# Reshaping a nanobody against a TetR family regulator

The surface this nanobody covers is made mostly of two helical stretches and a nearby loop, with hydrophobic side chains scattered among charged ones. It belongs to a TetR family transcriptional regulator from Amycolatopsis.

Target sequence: MPEPVKGLRERKRLETHRALATTAVRLVAERGLDQVTVEDISAAAGVSPRTFFNYFASKEDAVVIAHADTAERTQRTIEKFLATPKEVSTPRAFVDALKEDFAQVDENREEWLGRMKAIQENATLHSRAVAMNHDTIAPMIEAIARRTGVDPKADLYPALVLSTLGGAVNAVLMLWYQHDGRMSALDLLDDAVELLLAGLPEPGGRAR

Starting nanobody: EVQLVESGGGLVQAGGSLRLSCVASGITVETAWLAWYRQPPGNERDWVATIAEAFILYADSVKGRFTVSRDNAKNTLYLQMNSLEPEDTATYYCWDIYNDIWGQGTLVTVSS

A model of the two together, with the target as the first chain:
């Protein structure tokens, strides 16, 4: 009789990754990056340093990598994006495809506030967070190019859309953090994409 | 009309290797967006790998053991599976993401 052993192993892996990540975020937000070691994180999470290194290359990675299954999440986003009807604009379709994952900012508010605090206070963490998204760039650009029928090596549009939406996500997280996570991050993301689709009009509707 | 036909499944012992094929018609494998999925007995399908013109993406559970490749002359997608484990036992499907067309699947059984 086939047991769902793979499901249990994967669930345990995701649980351990999350425990290490949330512990790292908490300790760094409380003490500062330079005052926290892998040994501190491991002990607080109830694992050995050897186990920590099965999941993360560094303490910095444990703070900035929120999810163990980044490749799977990237694939799922691509699938949702490509399945969105062509009548929906490309920037809206992309934002809509990100919403399931982005909802976790609101759902895990305290963790994300701590993560944002750590990143804002440590330039090395900011740089690392940017680097961790590198492997998502080519798939996302290709998805946009495929949807819009352009050659991404010749047309600016796919890279521009991705970069602009990345900037919008960052702006949303900054404002959300400044308000102690009391605003809806999802609502802010919707507002951001609407402003972009409107061509970033001057506040108060004074576009020339 | 797009069609995808998988083959190459079978029984293999743990630690062994197997190469799956997905022969395509109605699309050009060289530029297509294709994925391998697998469905373990009694479980939901799991994503294995995706290949497109500019990238290949692997699920963490298979990274380093499985390799996706293309033979453009034969319009065929391959999945080379090495270091197989009993947990890799599943029906393997190829999928054209853009056209939403699935193959019929090929069964891989990995014995301990």
């Amino acid at each position: 009789m086939p047991e769902p052993v793979k499901g249990l192993r994967e669930r345990k892996r995701l649980e351990t990754h999350r425990a290490l990540a949330t512990t790292a975020v908490r300790l760094v937000a409380e003490r500062g990056l330079d005052q926290v070691t892998v040994e501190d994180i491991s002990a607080a999470a109830g694992v050995s340093p050897r186990t920590f290194f099965n999941y993360f290359a560094s303490k910095e990675d444990a703070v900035v990598i929120a999810h163990a299954d980044t490749a799977e999440r990237t694939q799922r986003t691509i699938e949702k994006f490509l399945a969105t009807p062509k009548e929906v604009s490309t920037p809206r379709a992309f934002v809509d495809a990100l919403k399931e994952d982005f909802a976790q900012v609101d759902e895990n508010r305290e963790e994300w506030l701590g993560r944002m605090k750590a990143i804002q206070e440590n330039a090395t963490l900011h740089s690392r967070a940017v680097a961790m998204n590198h492997d998502t760039i080519a798939p996302m650009i290709e998805a946009i190019a495929r949807r819009t029928g352009v050659d991404p090596k010749a047309d600016l549009y796919p890279a521009l859309v991705l970069s602009t939406l990345g900037g919008a996500v960052n702006a949303v997280l900054m404002l959300w953090y400044q308000h102690d996570g009391r605003m809806s991050a999802l609502d802010l993301l919707d507002d951001a994409v609407e402003l972009l689709l409107a061509g970033l009009p001057e506040p108060g509707g004074r576009a020339r | 009309e797009v069609q995808l036909v998988e083959s190459g499944g079978g029984l293999v012992q743990a630690g062994g290797s197997l190469r799956l094929s997905c022969v395509a018609s109605g699309i050009t494998v060289e530029t297509a967006w294709l994925a391998w999925y697998r469905q373990p007995p009694g479980n939901e399908r799991d994503w294995v790998a995706t290949i497109a013109e500019a990238f290949i993406l692997y699920a963490d559970s298979v990274k380093g053991r499985f390799t996706v490749s293309r033979d453009n002359a034969k319009n065929t997608l391959y999945l080379q599976m090495n270091s197989l484990e009993p947990e890799d036992t599943a029906t393997y499907y190829c999928w054209d993401i853009y056209n939403d067309i699935w193959g019929q699947g090929t069964l891989v059984t990995v014995s301990s």

Numbering runs sequentially along each chain, rather than by an antibody scheme. All structures and outcomes here are model predictions, unverified by experiment. Each variant is built on the running best and compared with it.

## Ala52 to Leu, Leu57 to Ile

The binder is altered by two CDR2 swaps, Ala52 to Leu and Leu57 to Ile. Its predicted grip is thereby greatly loosened. Ala52 had no steady contact, while Leu57 lay against the target's Ala71 and Thr74. The variant cannot be placed reliably, so either the bulk at 52 or the altered branching at 57 could be responsible.

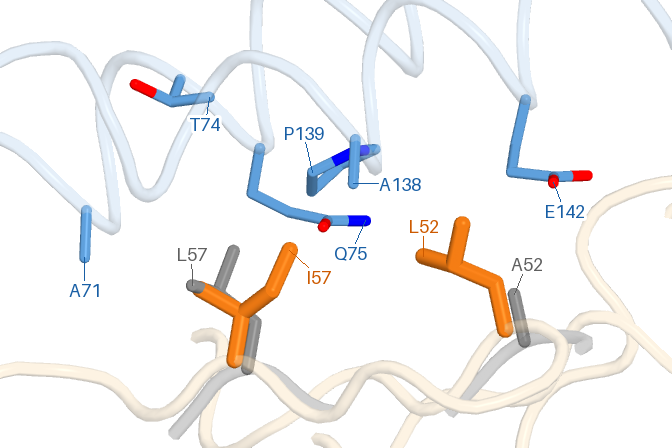
Leu57 to Ile and Ala52 to Leu near the target's Ala71, Thr74 and Glu142, with old side chains gray, new ones orange and target residues blue. Throughout, dashed lines are the polar contacts of just the one model drawn; the description keeps to bonds found in a majority of the models.

## Thr31 to Lys, Ala54 to Tyr

Once Thr31 to Lys in CDR1 and Ala54 to Tyr in CDR2 are introduced, the nanobody is predicted to bind more tightly. Ala54 only grazed the target's Glu142. Tyrosine rests against Glu142, Pro152 and Lys153, and the backbone at binder positions 53 and 54 now hydrogen-bonds to Glu142. Position 31 loses its backbone bond to the target's Arg146 in this model, so 54 is the likelier contributor. Both swaps carry forward.

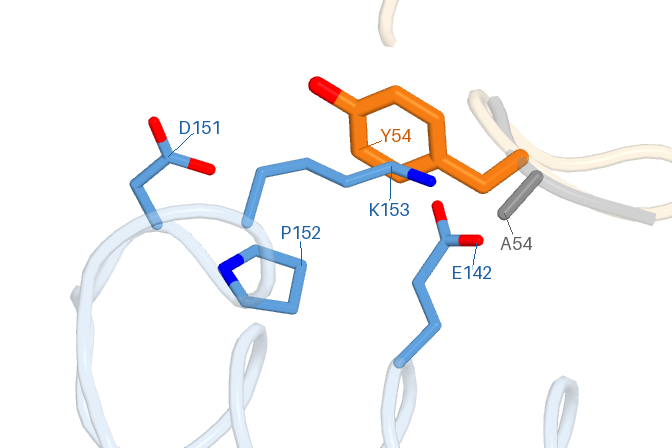
Ala54 to Tyr beside the target's Glu142, Pro152 and Lys153.

## Thr50 to Leu, Ala52 to Trp

Relative to the running best, Thr50 to Leu with Ala52 to Trp, both in CDR2, seems to strongly disfavor complex formation. No dependable binding arrangement emerges. Leucine cannot make Thr50's hydrogen bond to the target's Gln75, and tryptophan may be too large for the space beside the target's Glu142.

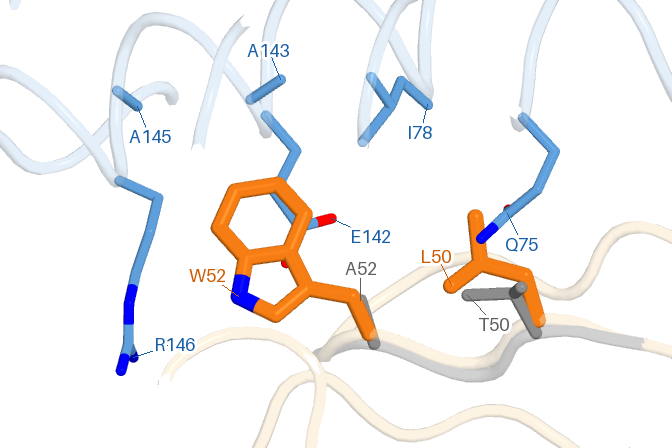
Ala52 to Trp and Thr50 to Leu, overlaid on the earlier design's pose, near the target's Gln75, Glu142 and Arg146.

## Tyr54 to Leu, Leu57 to Met

Changing Tyr54 to Leu and Leu57 to Met in CDR2 tightens the modelled grip. Leu54 keeps the tyrosine's contacts with the target's Glu142, Pro152 and Lys153, including the backbone bond, so a ring appears unnecessary. Flexible Met57 still covers the target's Ala71 and Thr74 and also reaches Gln75. This pair joins the running best.

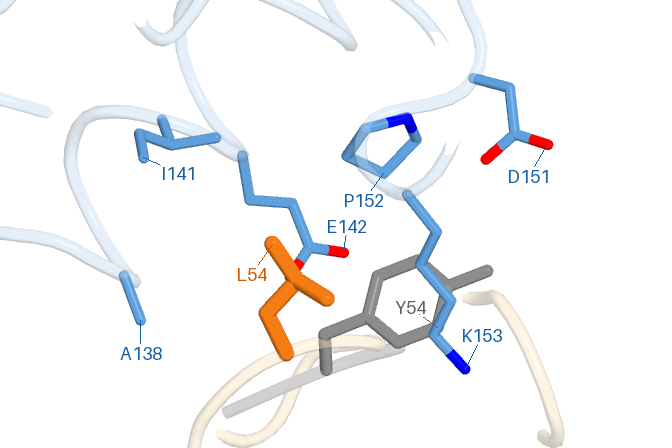
Tyr54 to Leu against the target's Glu142, Pro152 and Lys153.

## Ala52 to Ser, Tyr98 to Phe

With Ala52 to Ser in CDR2 and Tyr98 to Phe in CDR3, the nanobody becomes a weaker binder in the prediction. Phe98 stays against the target's Arg146 but, lacking a hydroxyl, loses the hydrogen bond to Lys86. Ser52 gains a bond to the target's Glu142, while the binder's Glu53 and Leu54 lose their backbone bonds to it. That may be a poor trade.

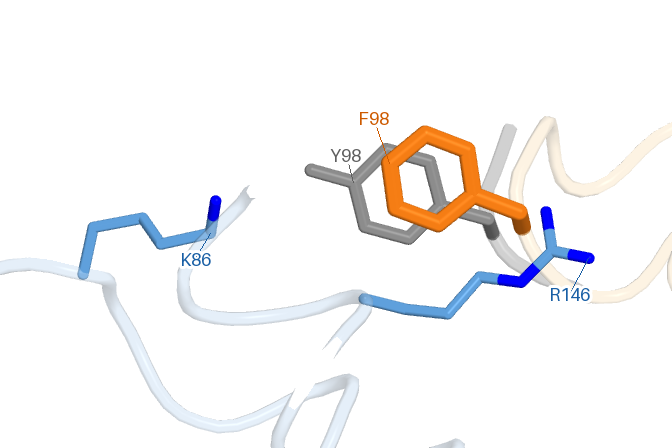
Tyr98 to Phe near the target's Lys86 and Arg146.

## Trp33 to Leu, Met57 to Glu

Trp33 to Leu in CDR1, paired with Met57 to Glu in CDR2, appears to work heavily against complex formation. Trp33 spanned the target's Ile78, Glu142, Ala143 and Arg146, and Met57 covered Ala71, Thr74 and Gln75. The variant's placement is too uncertain to read contacts from. Leucine offers less surface, and glutamate would bring charge to an uncharged patch.

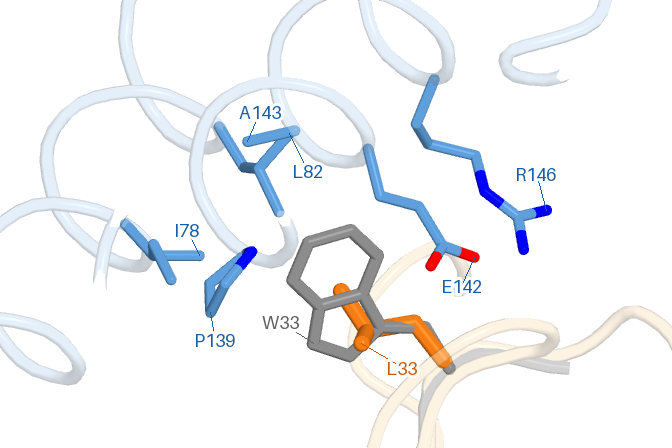
Trp33 to Leu, overlaid on the earlier design's pose, among the target's Ile78, Glu142, Ala143 and Arg146.

## Trp33 to Tyr, Tyr58 to Asp

The binder receives Trp33 to Tyr in CDR1 and Tyr58 to Asp in CDR2, and its computed grip loosens sharply. Tyr33 gives up the target's Arg146 but gains Leu82 and a hydrogen bond to the backbone of Pro139. Position 58 only brushes the target's Ala71, before and after. These contacts don't explain so large a drop.

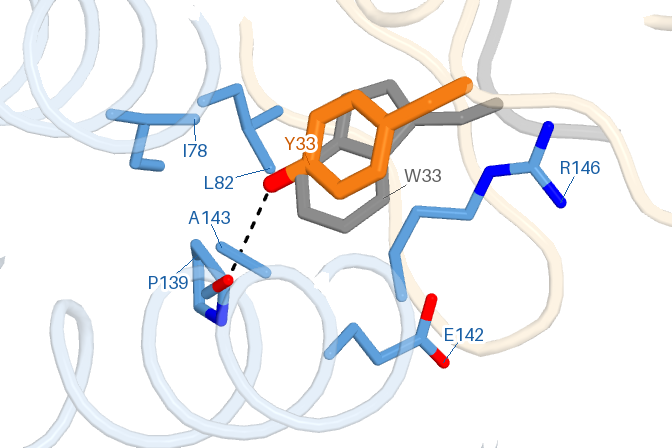
Trp33 to Tyr near the target's Leu82, Pro139 and Arg146.

## Thr50 to Tyr, Phe55 to Thr

Once Thr50 to Tyr and Phe55 to Thr enter CDR2, a much weaker binder is expected. Tyr50 leans on the target's Gln75 and Ile78 but loses the hydrogen bond to Gln75. Thr55 keeps touching the target's Ala138 and Pro139 and now hydrogen-bonds to Glu142. Those polar gains may not make up for the missing ring or the lost bond at 50.

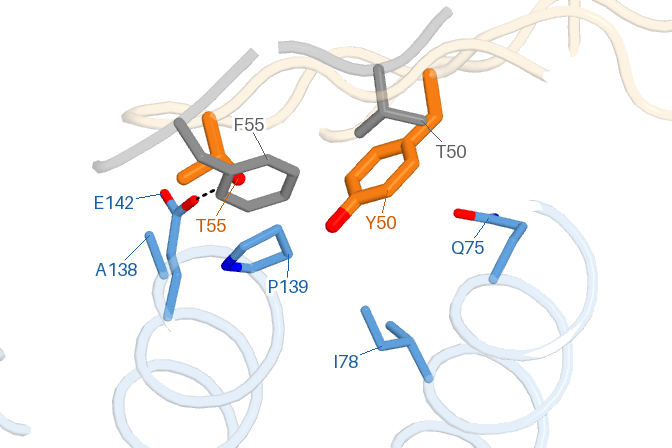
Phe55 to Thr and Thr50 to Tyr beside the target's Gln75, Pro139 and Glu142.

## Leu54 to Asp, Met57 to Leu

Against the running best, the CDR2 swaps Leu54 to Asp and Met57 to Leu seem to make complex formation far less favorable. Asp54 forms a salt bridge with the target's Lys153 but gives up leucine's packing and its backbone bond to Glu142. Leu57 moves from the target's Ala71, Thr74 and Gln75 to Pro139. Earlier designs tolerated Leu57, which casts more suspicion on the aspartate.

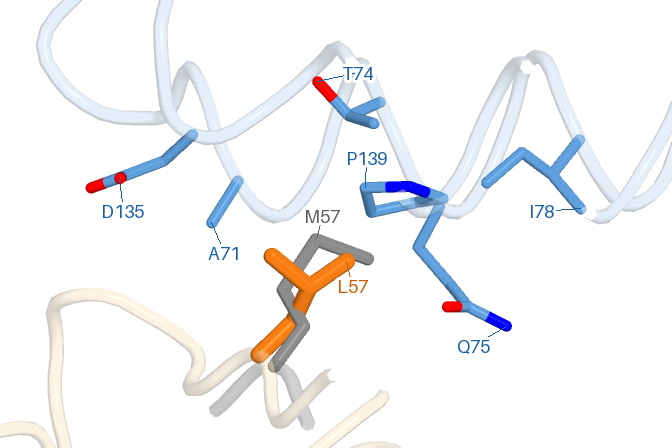
Met57 to Leu near the target's Ala71, Thr74, Gln75 and Pro139.

## Leu54 to Glu, Trp95 to Asn

Altering Leu54 to Glu in CDR2 and Trp95 to Asn in CDR3 greatly loosens the predicted grip. Glu54 also pairs with the target's Lys153 while losing Glu142 and Pro152. An acid may sit badly so close to Glu142. Meanwhile, the much smaller Asn95 has no lasting contact, where tryptophan lay against the target's Glu79.

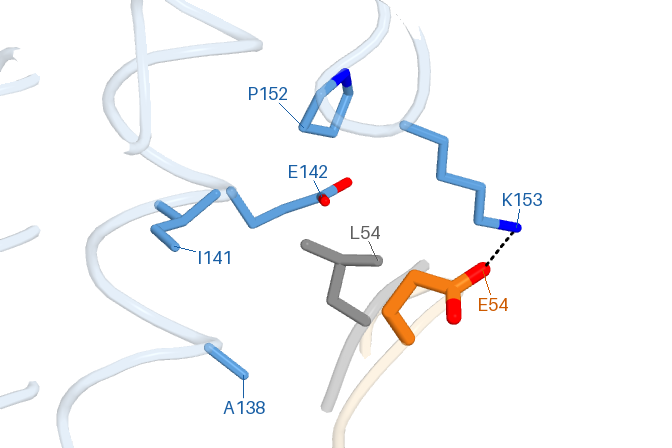
Leu54 to Glu near the target's Glu142, Pro152 and Lys153.

## Trp33 to Leu, Phe55 to Tyr

With Trp33 to Leu in CDR1 and Phe55 to Tyr in CDR2, the nanobody is modelled as a tighter binder. Leu33 retains only the target's Arg146, and Tyr55 covers Ala138, Pro139 and Glu142 as phenylalanine did. The gain may be indirect: the binder's Asp60 finds a salt bridge with the target's Arg13, and its Tyr98 reaches the target's Leu82. Both swaps are kept. Since Leu33 is tolerated here, Glu57 probably caused the earlier loss.

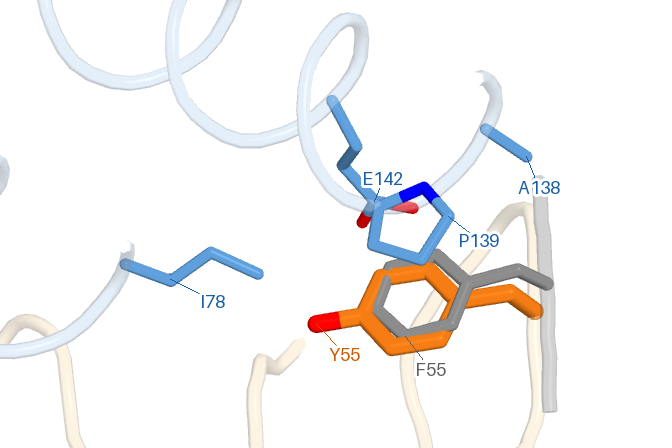
Phe55 to Tyr over the target's Ala138, Pro139 and Glu142.

## Ala52 to Gly, Ala59 to Leu

Ala52 to Gly with Ala59 to Leu, both in CDR2, seems to favor complex formation. Gly52, like alanine, hardly meets the target's Glu142, but may give the loop room to settle. Leu59 turns a glancing contact with the target's Glu72 into real packing. The binder's Glu53 and Asp60 also escape their like-charge encounters with the target's Glu142 and Glu72, though Asp60 loses a backbone bond. This variant becomes the running best.

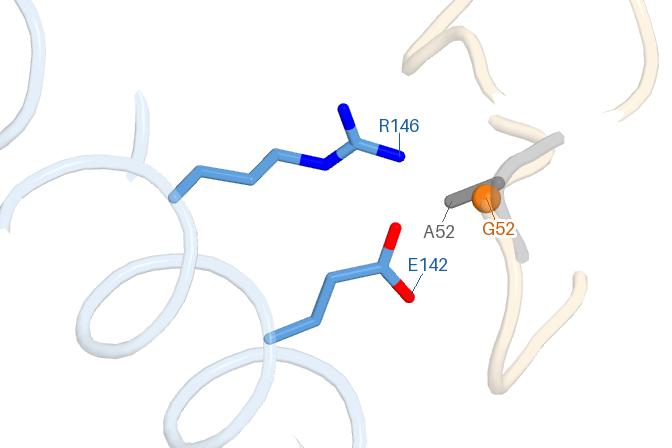
Ala52 to Gly near the target's Glu142 and Arg146.

## Gly52 to Val, Leu54 to Phe

CDR2 is altered by Gly52 to Val and Leu54 to Phe, and the expected grip is much looser. The model finds no convincing way to seat the variant. Leu54 fitted against the target's Glu142, Pro152 and Lys153, but so did the similarly aromatic tyrosine. Crowding by valine at 52 is therefore the more plausible cause.

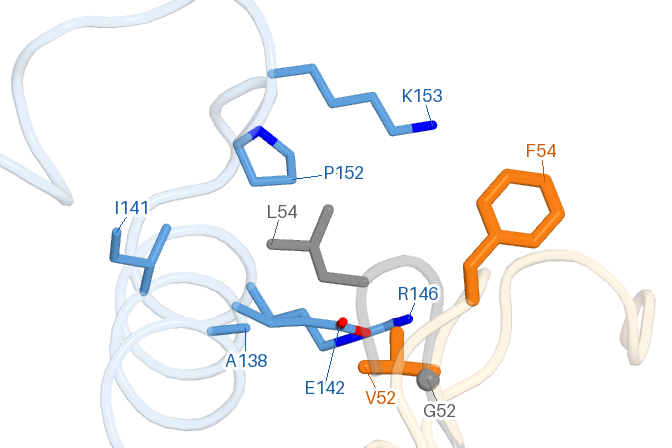
Leu54 to Phe and Gly52 to Val, overlaid on the earlier design's pose, near the target's Glu142, Pro152 and Lys153.

## Tyr55 to Phe, Ile97 to Leu

Once Tyr55 to Phe in CDR2 and Ile97 to Leu in CDR3 are introduced, predicted binding is about the same. Either ring covers the target's Ala138, Pro139 and Glu142. Leu97 sits more firmly on the target's Leu82, but the binder's Glu53 approaches the target's acidic Glu142 and Asp151, perhaps offsetting that. Neither swap is kept.

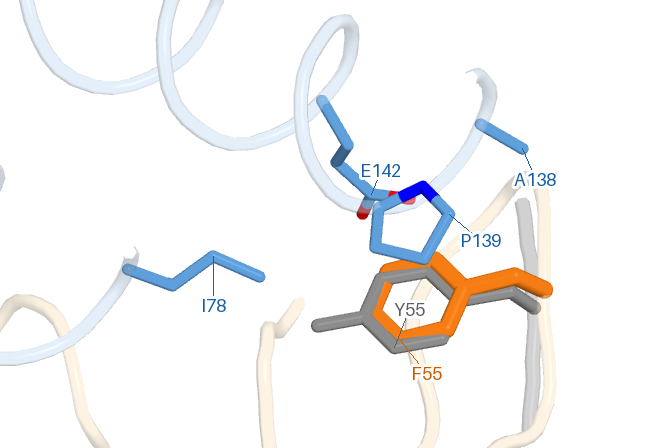
Tyr55 to Phe over the target's Ala138, Pro139 and Glu142.

## Leu33 to Ser, Leu54 to Lys

Relative to the running best, Leu33 to Ser in CDR1 with Leu54 to Lys in CDR2 seems to strongly disfavor the complex. Ser33 trades packing against the target's Arg146 for a hydrogen bond to Glu142. Lys54 only skims the target's Ala138 and Glu142, abandoning Pro152 and Lys153, whose positive charge may repel it.

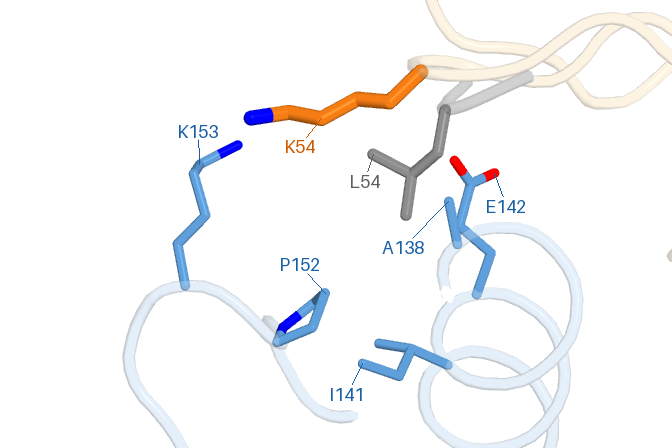
Leu54 to Lys near the target's Ala138, Glu142 and Lys153.

## What this target wants

The best design overall carries Lys31, Leu33, Gly52, Leu54, Tyr55, Met57 and Leu59. It is predicted to bind far better than the starting nanobody, with a confidently modelled interface.

Final sequence: EVQLVESGGGLVQAGGSLRLSCVASGITVEKALLAWYRQPPGNERDWVATIGELYIMYLDSVKGRFTVSRDNAKNTLYLQMNSLEPEDTATYYCWDIYNDIWGQGTLVTVSS

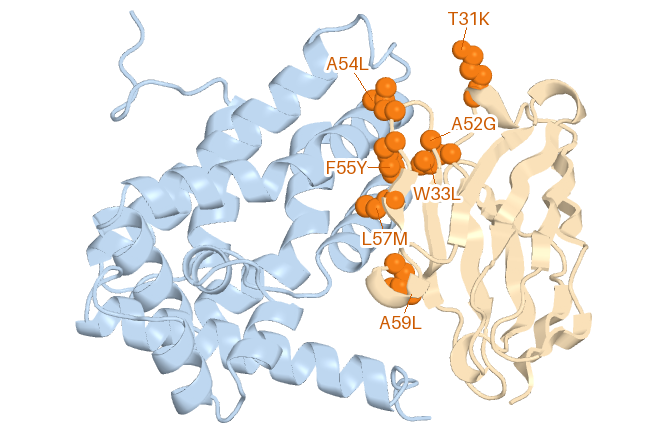
The final complex, with the target pale blue, the binder pale orange and side chains that differ from the start shown as orange spheres.

Because swaps came in pairs, preferences at single positions are inferences. The predictions favor an interface centered on CDR2: glycine or alanine at 52, leucine at 54 against the target's Pro152 and Lys153, an aromatic ring at 55 over Ala138 and Pro139, methionine at 57 along Ala71, Thr74 and Gln75, and leucine at 59 against Glu72.

They also favor keeping the hydrogen bonds from Thr50 to the target's Gln75, from Tyr98 to its Lys86, and from the backbone at 53 and 54 to its Glu142. Leucine or tryptophan at 33 covers the target's Arg146, and Trp95 covers its Glu79. The framework's Tyr37 and Trp47, never varied, meet the helix bearing Glu79.

The predictions disfavor anything larger than alanine at 52, bulky replacements for Thr50, and charge at 54 or 57. On this surface, a new salt bridge or hydrogen bond is not expected to repay the loss of well-fitted hydrophobic packing.